The target was an XRE family transcriptional regulator from Nonomuraea.

Target sequence: MAHNVKLRRDEFADQAAALGLDSQSAQARAIGVHVSIHNRVITGKTKDLSGPYVIGILRLLGDDTVREQIEALFDVDEQVAS

Starting nanobody (VHH) sequence, numbered sequentially along the chain: QVQLQESGGGLVQAGGSLRLSCAASGSFRSLLVMGWYRQAPGKQRELVAHSYINGYTEYADSVKGRFTISRDNAKNTVYLQMNSLKPEDTAVYYCNAVAQRRLLVLGQYWGQGTQVTVSS

Predicted starting complex, target first:
């Protein structure tokens, strides 16, 4: 049975505001995904979250231990910084 | 409590360079954002650059291509390399950080500021 994972959008909005990420474009760049992907998540139009999206959220907002585990278990390619 | 200490400010001629540093100390889980703001006399404080813990960076349009933000997470220190300085860059530069104090609990902190003066 597949698990369905959704972003708690109100919690994300509070965190993004505290980090100074006030636009969808800024949020998407900080997460490391295309803005259209982020838009579909925050407007509730996606069924499931992709691995890169979840990793991006955790690398931005997670605890140091979570970031360390991601680096230990996955190869995460950095996008060209904008 | 998080304390931020800036250093590296000073007087420099137009076209010159300076490197600012800001070290964070105190009690926190992680520094999700470190960055620099500046305020010239009689003007509002403005963002110069942000460095996010995951490596993402942002710059004000007025400094893109001239300023580079970087951070050393092991030392809890952020740097601002300022090249091709102009008199318009004259301001007090403030270190800023957003720290994760507990999971989902964030706090914002400011340094005391360091003066940068660019003479023509």
């Amino acid at each position: 049975m597949a698990h369905n994972v959704k972003l708690r959008r109100d919690e994300f909005a509070d965190q993004a505001a505290a980090l100074g990420l006030d636009s969808q474009s800024a949020q998407a760049r900080a997460i490391g995904v295309h803005v259209s992907i982020h838009n579909r998540v925050i407007t509730g139009k996606t069924k499931d979250l992709s691995g890169p999206y979840v990793i991006g959220i955790l690398r931005l907002l997670g605890d140091d231990t979570v970031r360390e585990q991601i680096e230990a278990l996955f190869d995460v390619d950095e996008q060209v910084a904008s | 409590q998080v304390q931020l200490q800036e250093s590296g400010g000073g007087l420099v001629q137009a076209g010159g360079s300076l490197r600012l540093s800001c070290a964070a100390s105190g009690s926190f889980r992680s520094l999700l954002v470190m960055g620099w703001y500046r305020q010239a006399p009689g003007k509002q404080r403005e963002l110069v650059a942000h460095s996010y813990i995951n490596g993402y960076t942002e710059y004000a349009d007025s400094v893109k291509g001239r300023f580079t933000i970087s951070r050393d997470n092991a030392k809890n220190t952020v740097y601002l390399q300022m090249n091709s300085l102009k008199p318009e860059d004259t301001a007090v530069y403030y270190c800023n950080a957003v720290a994760q104090r507990r999971l989902l609990v964030l706090g914002q902190y400011w340094g005391q500021g360091t003066q940068v003066t660019v003479s023509s």

All structures and binding effects described here were computed, and experiments would be needed to confirm them.

The first design, Arg29Tyr/Asn54Tyr/Val98Phe/Leu106His, was predicted to bind far more weakly than the starting nanobody, which served as the baseline. Originally, binder Arg29 formed a salt bridge with target Asp63, and binder Asn54 hydrogen-bonded to the backbone of target Ala30 while resting against Arg59. In CDR3, Val98 and Leu106 lay against target Leu19 and Gln15, respectively. The edited nanobody could not be placed reliably on the target. Loss of the charge pair or crowding by the new rings may have contributed, but no single edit could be blamed.

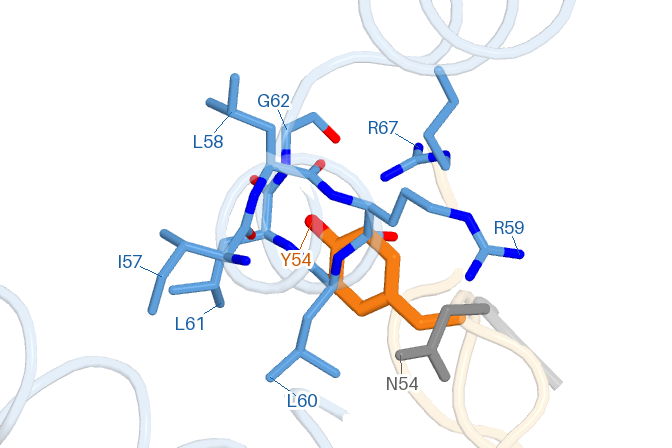
Asn54Tyr is shown near target Arg59, Leu60 and Arg67, overlaid on the baseline pose, with the old side chain in gray, the new one in orange and target residues in blue. These views use one predicted model apiece and draw its polar contacts as dashes; some don't hold up in repeat predictions, and the text doesn't count them.

For Tyr52Val/Asn54Tyr/Tyr56Arg/Leu104Asn, the predicted effect was strongly negative. In the baseline, binder Tyr52 hydrogen-bonded to the backbone of target Leu19 and nestled among Leu19, Leu21 and Leu60. Binder Tyr56 lay against target Arg29 and Ala30 and hydrogen-bonded to that arginine, while binder Leu104 met target Gln15 through packing and its own backbone hydrogen bond. No dependable pose emerged for this design. Removing both existing CDR2 rings and placing a positive charge beside a target arginine were plausible liabilities, although the other edits may also have mattered.

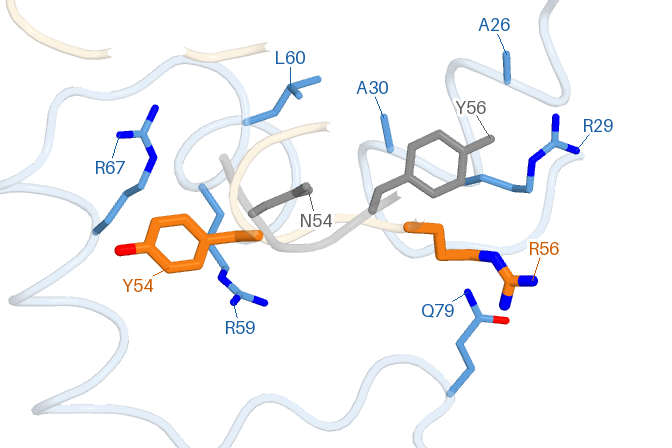
Asn54Tyr and Tyr56Arg are shown with target Arg29, Ala30, Arg59 and Leu60.

Arg101Ile was expected to leave affinity essentially unchanged. Neither arginine nor isoleucine at this CDR3 position made a persistent contact with the target, which probably explained why such different side chains were interchangeable. The edit was not adopted.

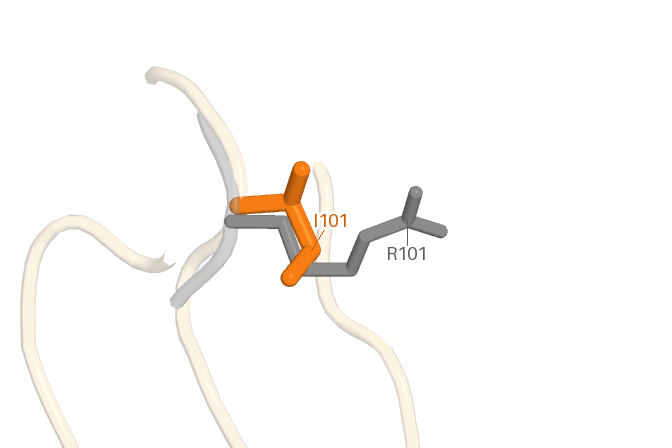
Arg101Ile is shown with no target residue near enough to be drawn.

Asn54Asp alone was expected to reduce affinity sharply, and the starting nanobody remained the baseline. Asparagine had hydrogen-bonded to the backbone of target Ala30, whereas the aspartate design had no trustworthy placement. The two side chains are nearly the same size, but aspartate is charged and lacks the amide hydrogen-bond donor. This suggested that the site needed a donor for a backbone carbonyl, and that the nearby positive charge of target Arg59 could not compensate.

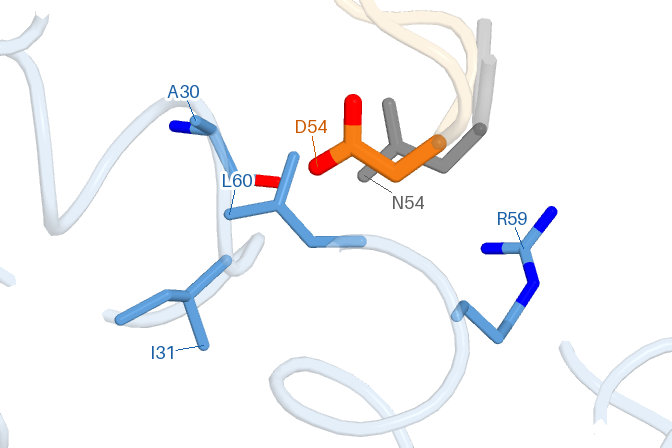
Asn54Asp is superimposed on the baseline pose beside target Ala30, Ile31, Arg59 and Leu60.

The Ile53Val/Gln100Lys design was predicted to bind more tightly and became the baseline. In CDR3, Lys100 kept the hydrogen bond that glutamine had made to the backbone of target Leu61 and added a salt bridge to Asp63. In CDR2, the smaller Val53 still rested on target Arg67. Elsewhere, binder Ser30 gained hydrogen bonds to target Asp64 and Arg67, binder Leu32 came against target Leu61, and binder Leu104 lost its contacts with target Gln15. The new charge pair offered a reasonable explanation, but the two edits were not tested separately.

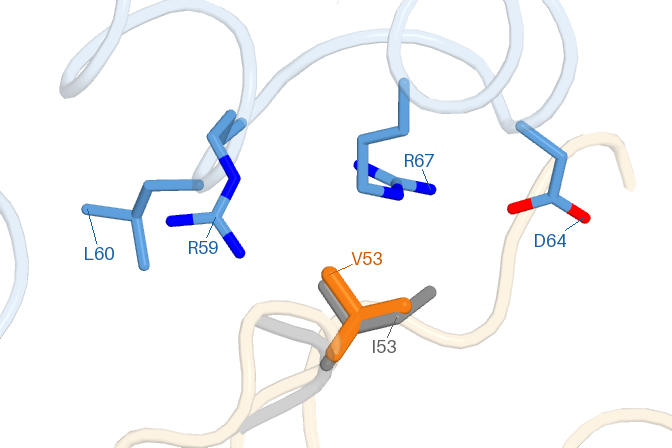
Ile53Val is shown with target Arg59, Leu60, Asp64 and Arg67.

Val33Leu, in CDR1, was expected to enhance affinity and was carried forward. Both side chains lay against target Leu19, and no contacts appeared or disappeared elsewhere. The contacts alone therefore did not explain the gain, although the longer leucine may have fitted this hydrophobic spot more closely.

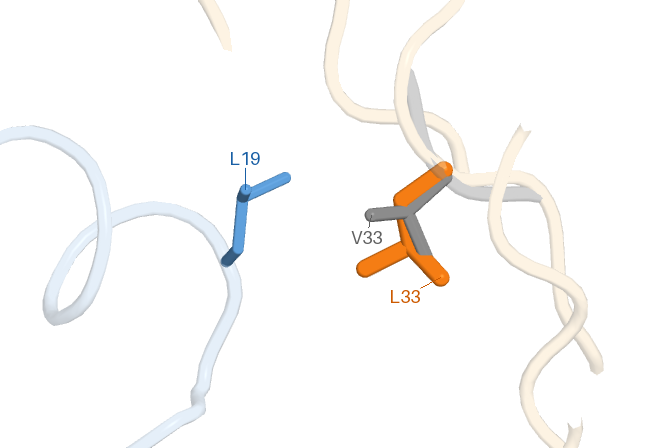
Val33Leu is shown beside target Leu19.

With Lys100Leu, the nanobody was expected to be a much weaker binder. Leucine still touched target Asp63, but it could form neither the salt bridge to that residue nor the hydrogen bond to the backbone of target Leu61. As the only edit, it pointed to a need for polar chemistry at position 100, since a hydrocarbon side chain offers little to a carboxylate or a backbone carbonyl. Lys100 was retained.

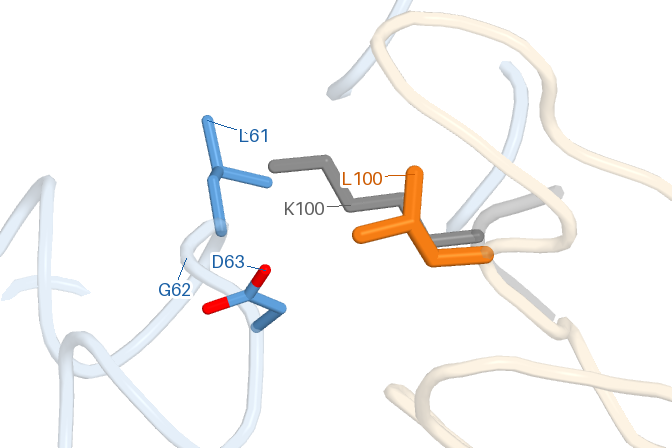
Lys100Leu is shown next to target Leu61, Gly62 and Asp63.

The predicted effect of Leu33Val/Val53Ile/Glu58Ile/Lys100Gln was negative, so the baseline stood. This design amounted to the starting sequence plus Glu58Ile, at a CDR2 position that only grazed the target near Leu21 with either side chain. Binder Gln100 kept the hydrogen bond to target Leu61 but lacked the salt bridge. The hydrogen bonds from binder Ser30 and the contact between binder Leu32 and target Leu61 disappeared, while the backbone of binder Leu104 regained its bond to target Gln15. Undoing the earlier gains probably accounted for the result, and the contribution of Glu58Ile remained unresolved.

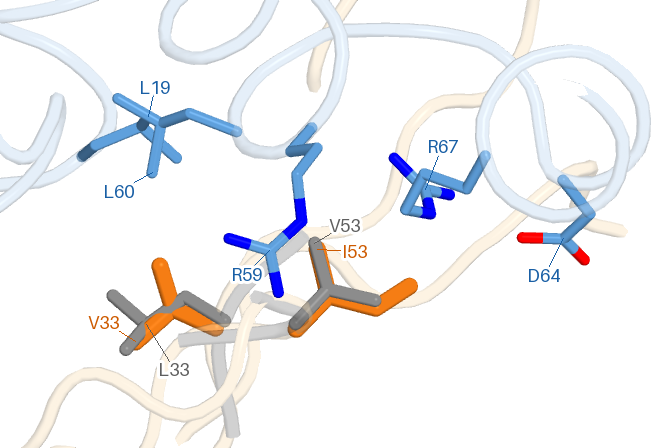
Val53Ile and Leu33Val are shown with target Leu19, Arg59, Leu60, Asp64 and Arg67.

Ser30Tyr/Leu33Met/Tyr56Ile/Gln108Val was predicted to bind much more weakly and was set aside. In the baseline, binder Ser30 hydrogen-bonded to target Asp64 and Arg67, binder Leu33 met target Leu19, and binder Tyr56 engaged target Arg29 and Ala30. Binder Gln108 only brushed target Ala18. The new complex was too uncertain for its contacts to be read. Tyrosine may have been too bulky for the serine site, and isoleucine could not reproduce the ring or hydroxyl of Tyr56, but neither effect was isolated.

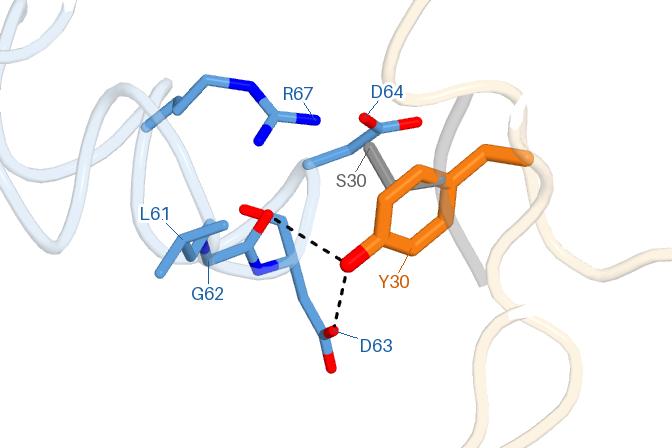
Ser30Tyr is shown near target Leu61, Gly62, Asp63, Asp64 and Arg67.

For Leu103Pro, the predicted effect was about neutral. This CDR3 leucine had no lasting contact with the target, and proline only skimmed target Gln15. In CDR1, binder Arg29 gained a backbone-to-backbone hydrogen bond with target Asp64, and binder Ser30 settled against target Asp63. These added contacts brought no clear predicted benefit, and the baseline was unchanged.

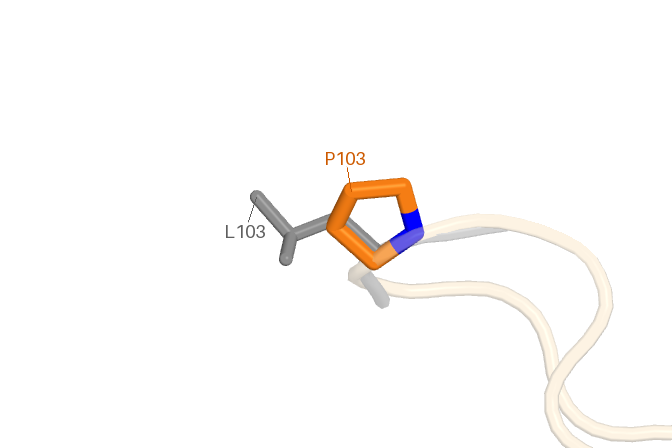
Leu103Pro is shown without target residues, as none lay close enough to draw.

Val53Arg/Lys100Leu was expected to reduce affinity greatly and was not kept. Binder Arg53 formed a salt bridge with target Asp64 in place of the valine's packing on Arg67, and binder Ser30 lost its hydrogen bond to that arginine. Binder Leu100 again gave up the polar interactions with target Leu61 and Asp63. Because Lys100Leu alone had carried a large predicted penalty, it was the likely cause here, and the new salt bridge did not make up for it.

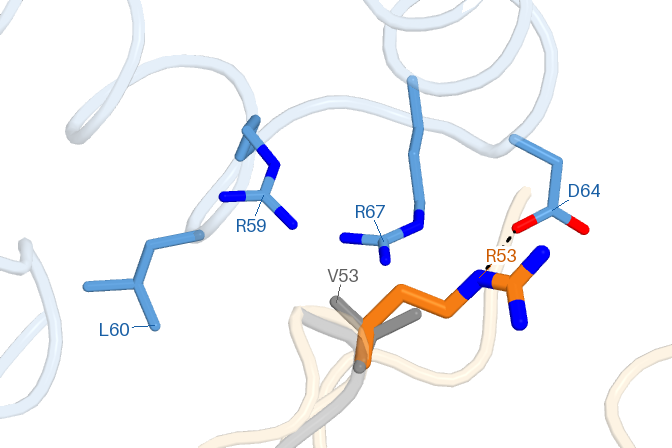
Val53Arg is shown among target Arg59, Leu60, Asp64 and Arg67.

The single edit Tyr52Arg had a strongly negative predicted effect, and Tyr52 stayed in the baseline. The tyrosine had covered target Leu19, Leu21 and Leu60 while hydrogen-bonding to the Leu19 backbone. With arginine, no well-defined binding arrangement was found. Although arginine can donate hydrogen bonds, its flexible, charged side chain was probably a poor substitute for an aromatic ring among these leucines.

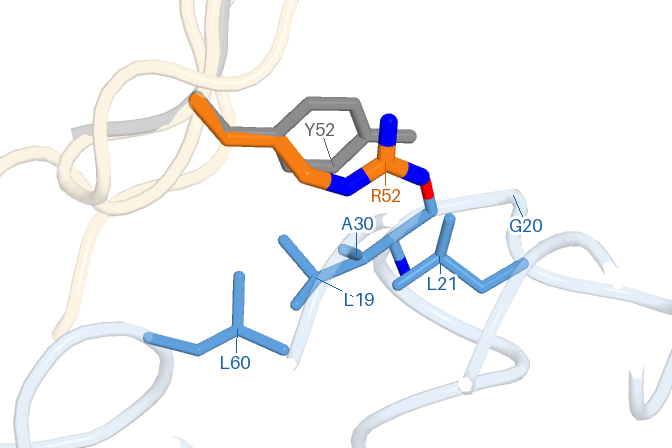
Tyr52Arg is overlaid on the baseline pose with target Leu19, Gly20, Leu21, Ala30 and Leu60.

The Val98Arg/Arg101Ile/Leu103Pro/Leu106Ile design was expected to be a stronger binder, and all four CDR3 edits entered the baseline. Binder Arg98 preserved the packing on target Leu19 and added a hydrogen bond to the backbone of Ala18, consistent with a side chain that combines a nonpolar stem and a polar tip. Binder Ile106 lay against target Gln15 and Ala18, as leucine had in the preceding baseline. Binder Ile101 made no stable contact, and Pro103 only brushed target Gln15. The CDR1 contacts seen with Leu103Pro alone reappeared, joining binder Arg29 to the backbone of target Asp64 and binder Ser30 to target Asp63. Since Arg101Ile and Leu103Pro had each been about neutral, Val98Arg was a plausible source of the gain, but Leu106Ile or a combined effect could not be excluded.

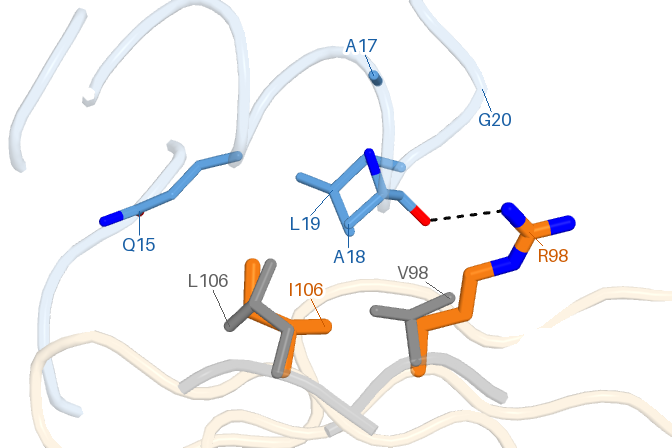
Val98Arg and Leu106Ile are shown with target Gln15, Ala17, Ala18, Leu19 and Gly20.

With Ser30Phe/Val53Thr/Arg98Asp/Ile106Thr, the nanobody was predicted to bind far more weakly, and the baseline was retained. Its position on the target was unresolved, so only the old contacts could guide interpretation. Phenylalanine lacked the hydroxyl of binder Ser30, which had hydrogen-bonded to target Asp64 and Arg67, and an aspartate side chain could not donate to the backbone of target Ala18. The threonines added polarity where binder Val53 had rested on target Arg67 and binder Ile106 on target Gln15 and Ala18. Any of these changes might have contributed.

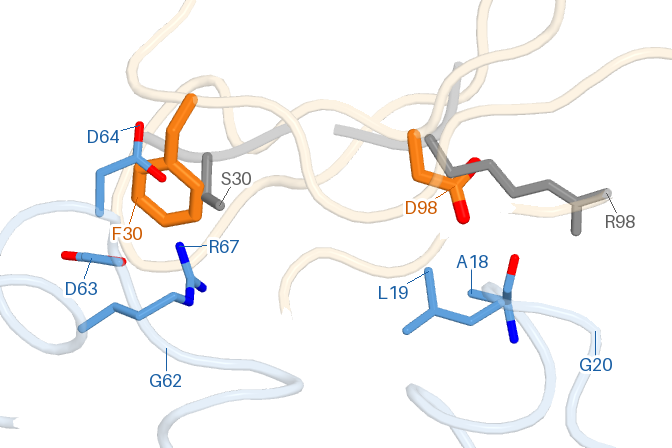
Ser30Phe and Arg98Asp are superimposed on the baseline pose near target Ala18, Leu19, Asp63, Asp64 and Arg67.

Arg29Lys/Leu33Gln/Val53Ile/Leu104His was expected to reduce affinity and was not carried forward. Binder Lys29 scarcely reached target Asp63 and Asp64, losing the arginine's salt bridge, packing and backbone hydrogen bond. Binder Gln33 exchanged packing on target Leu19 for a hydrogen bond to its backbone; binder Arg98 also gained a bond to that backbone, while Tyr52 lost its own. Binder Ile53 still lay against target Arg67, and binder His104 added a hydrogen bond to target Glu11, against which leucine had only rested. The new polar contacts apparently did not offset the losses around target Asp63 and Leu19, though the individual effects could not be separated.

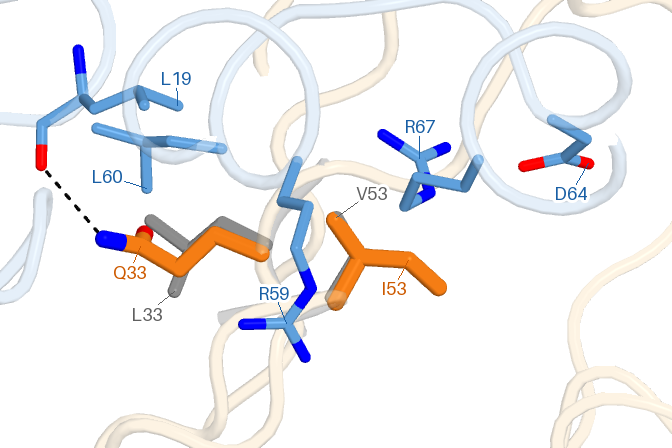
Val53Ile and Leu33Gln are shown alongside target Leu19, Arg59, Leu60, Asp64 and Arg67.

The predicted effect of Arg98Val/Lys100Gln was strongly negative, leaving the baseline in place. Binder Val98 still touched target Leu19 but no longer hydrogen-bonded to Ala18. Binder Gln100 kept the bond to the backbone of target Leu61 but lost both the salt bridge and the packing with Asp63. The backbone bond between binder Arg29 and target Asp64 also disappeared, as did the contact between binder Leu32 and target Leu19. The result supported the joint value of the two basic CDR3 residues without showing how much each supplied.

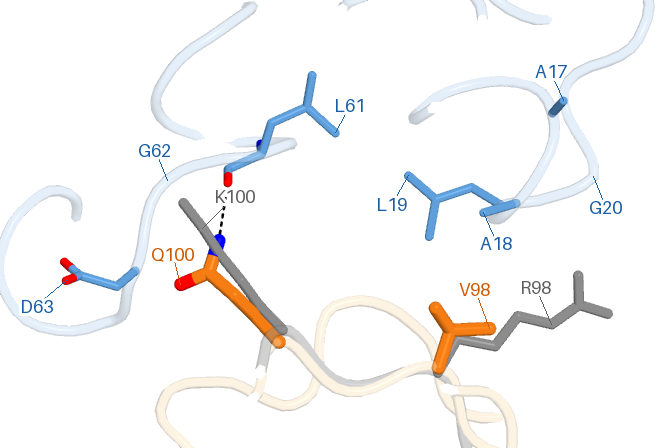
Arg98Val and Lys100Gln are shown with target Ala18, Leu19, Leu61 and Asp63.

The best design overall carried Val33Leu/Ile53Val/Val98Arg/Gln100Lys/Arg101Ile/Leu103Pro/Leu106Ile. It was predicted to bind far more tightly than the starting nanobody, and its interface was modelled with confidence.

Final sequence: QVQLQESGGGLVQAGGSLRLSCAASGSFRSLLLMGWYRQAPGKQRELVAHSYVNGYTEYADSVKGRFTISRDNAKNTVYLQMNSLKPEDTAVYYCNARAKIRPLVIGQYWGQGTQVTVSS

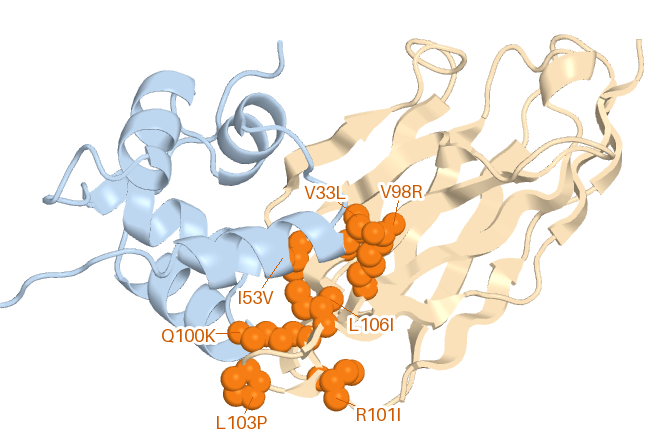
The whole final complex is shown with the target in pale blue, the binder in pale orange and the side chains that differ from the start as orange spheres.

Taken together, the predictions favored a binder that covered the target's leucines while hydrogen-bonding to the neighboring backbone. Binder Tyr52 did both at target Leu19, Leu21 and Leu60, supported around Leu19 by binder Leu32 and by leucine in preference to valine at position 33. The best design also placed a long hydrogen-bond donor, Arg98, against target Leu19 and the Ala18 backbone, and an aliphatic residue at position 106 against target Gln15 and Ala18. In CDR2, it kept the neutral amide of Asn54 for the backbone of target Ala30, the aromatic Tyr56 for target Arg29 and a compact Val53 for target Arg67.

Around target Asp63 and Asp64, the predictions favored basic and small polar side chains: lysine at binder position 100, arginine at 29 and serine at 30, although the last two were only ever edited alongside other positions. Binder positions 101 and 103 tolerated the replacements tried. The clearest things to avoid were arginine at 52, aspartate at 54 and leucine at 100, each of which was by itself expected to reduce affinity greatly. Bulky aromatic residues at 30 or 54 also appeared unfavorable, but only on the evidence of combined edits.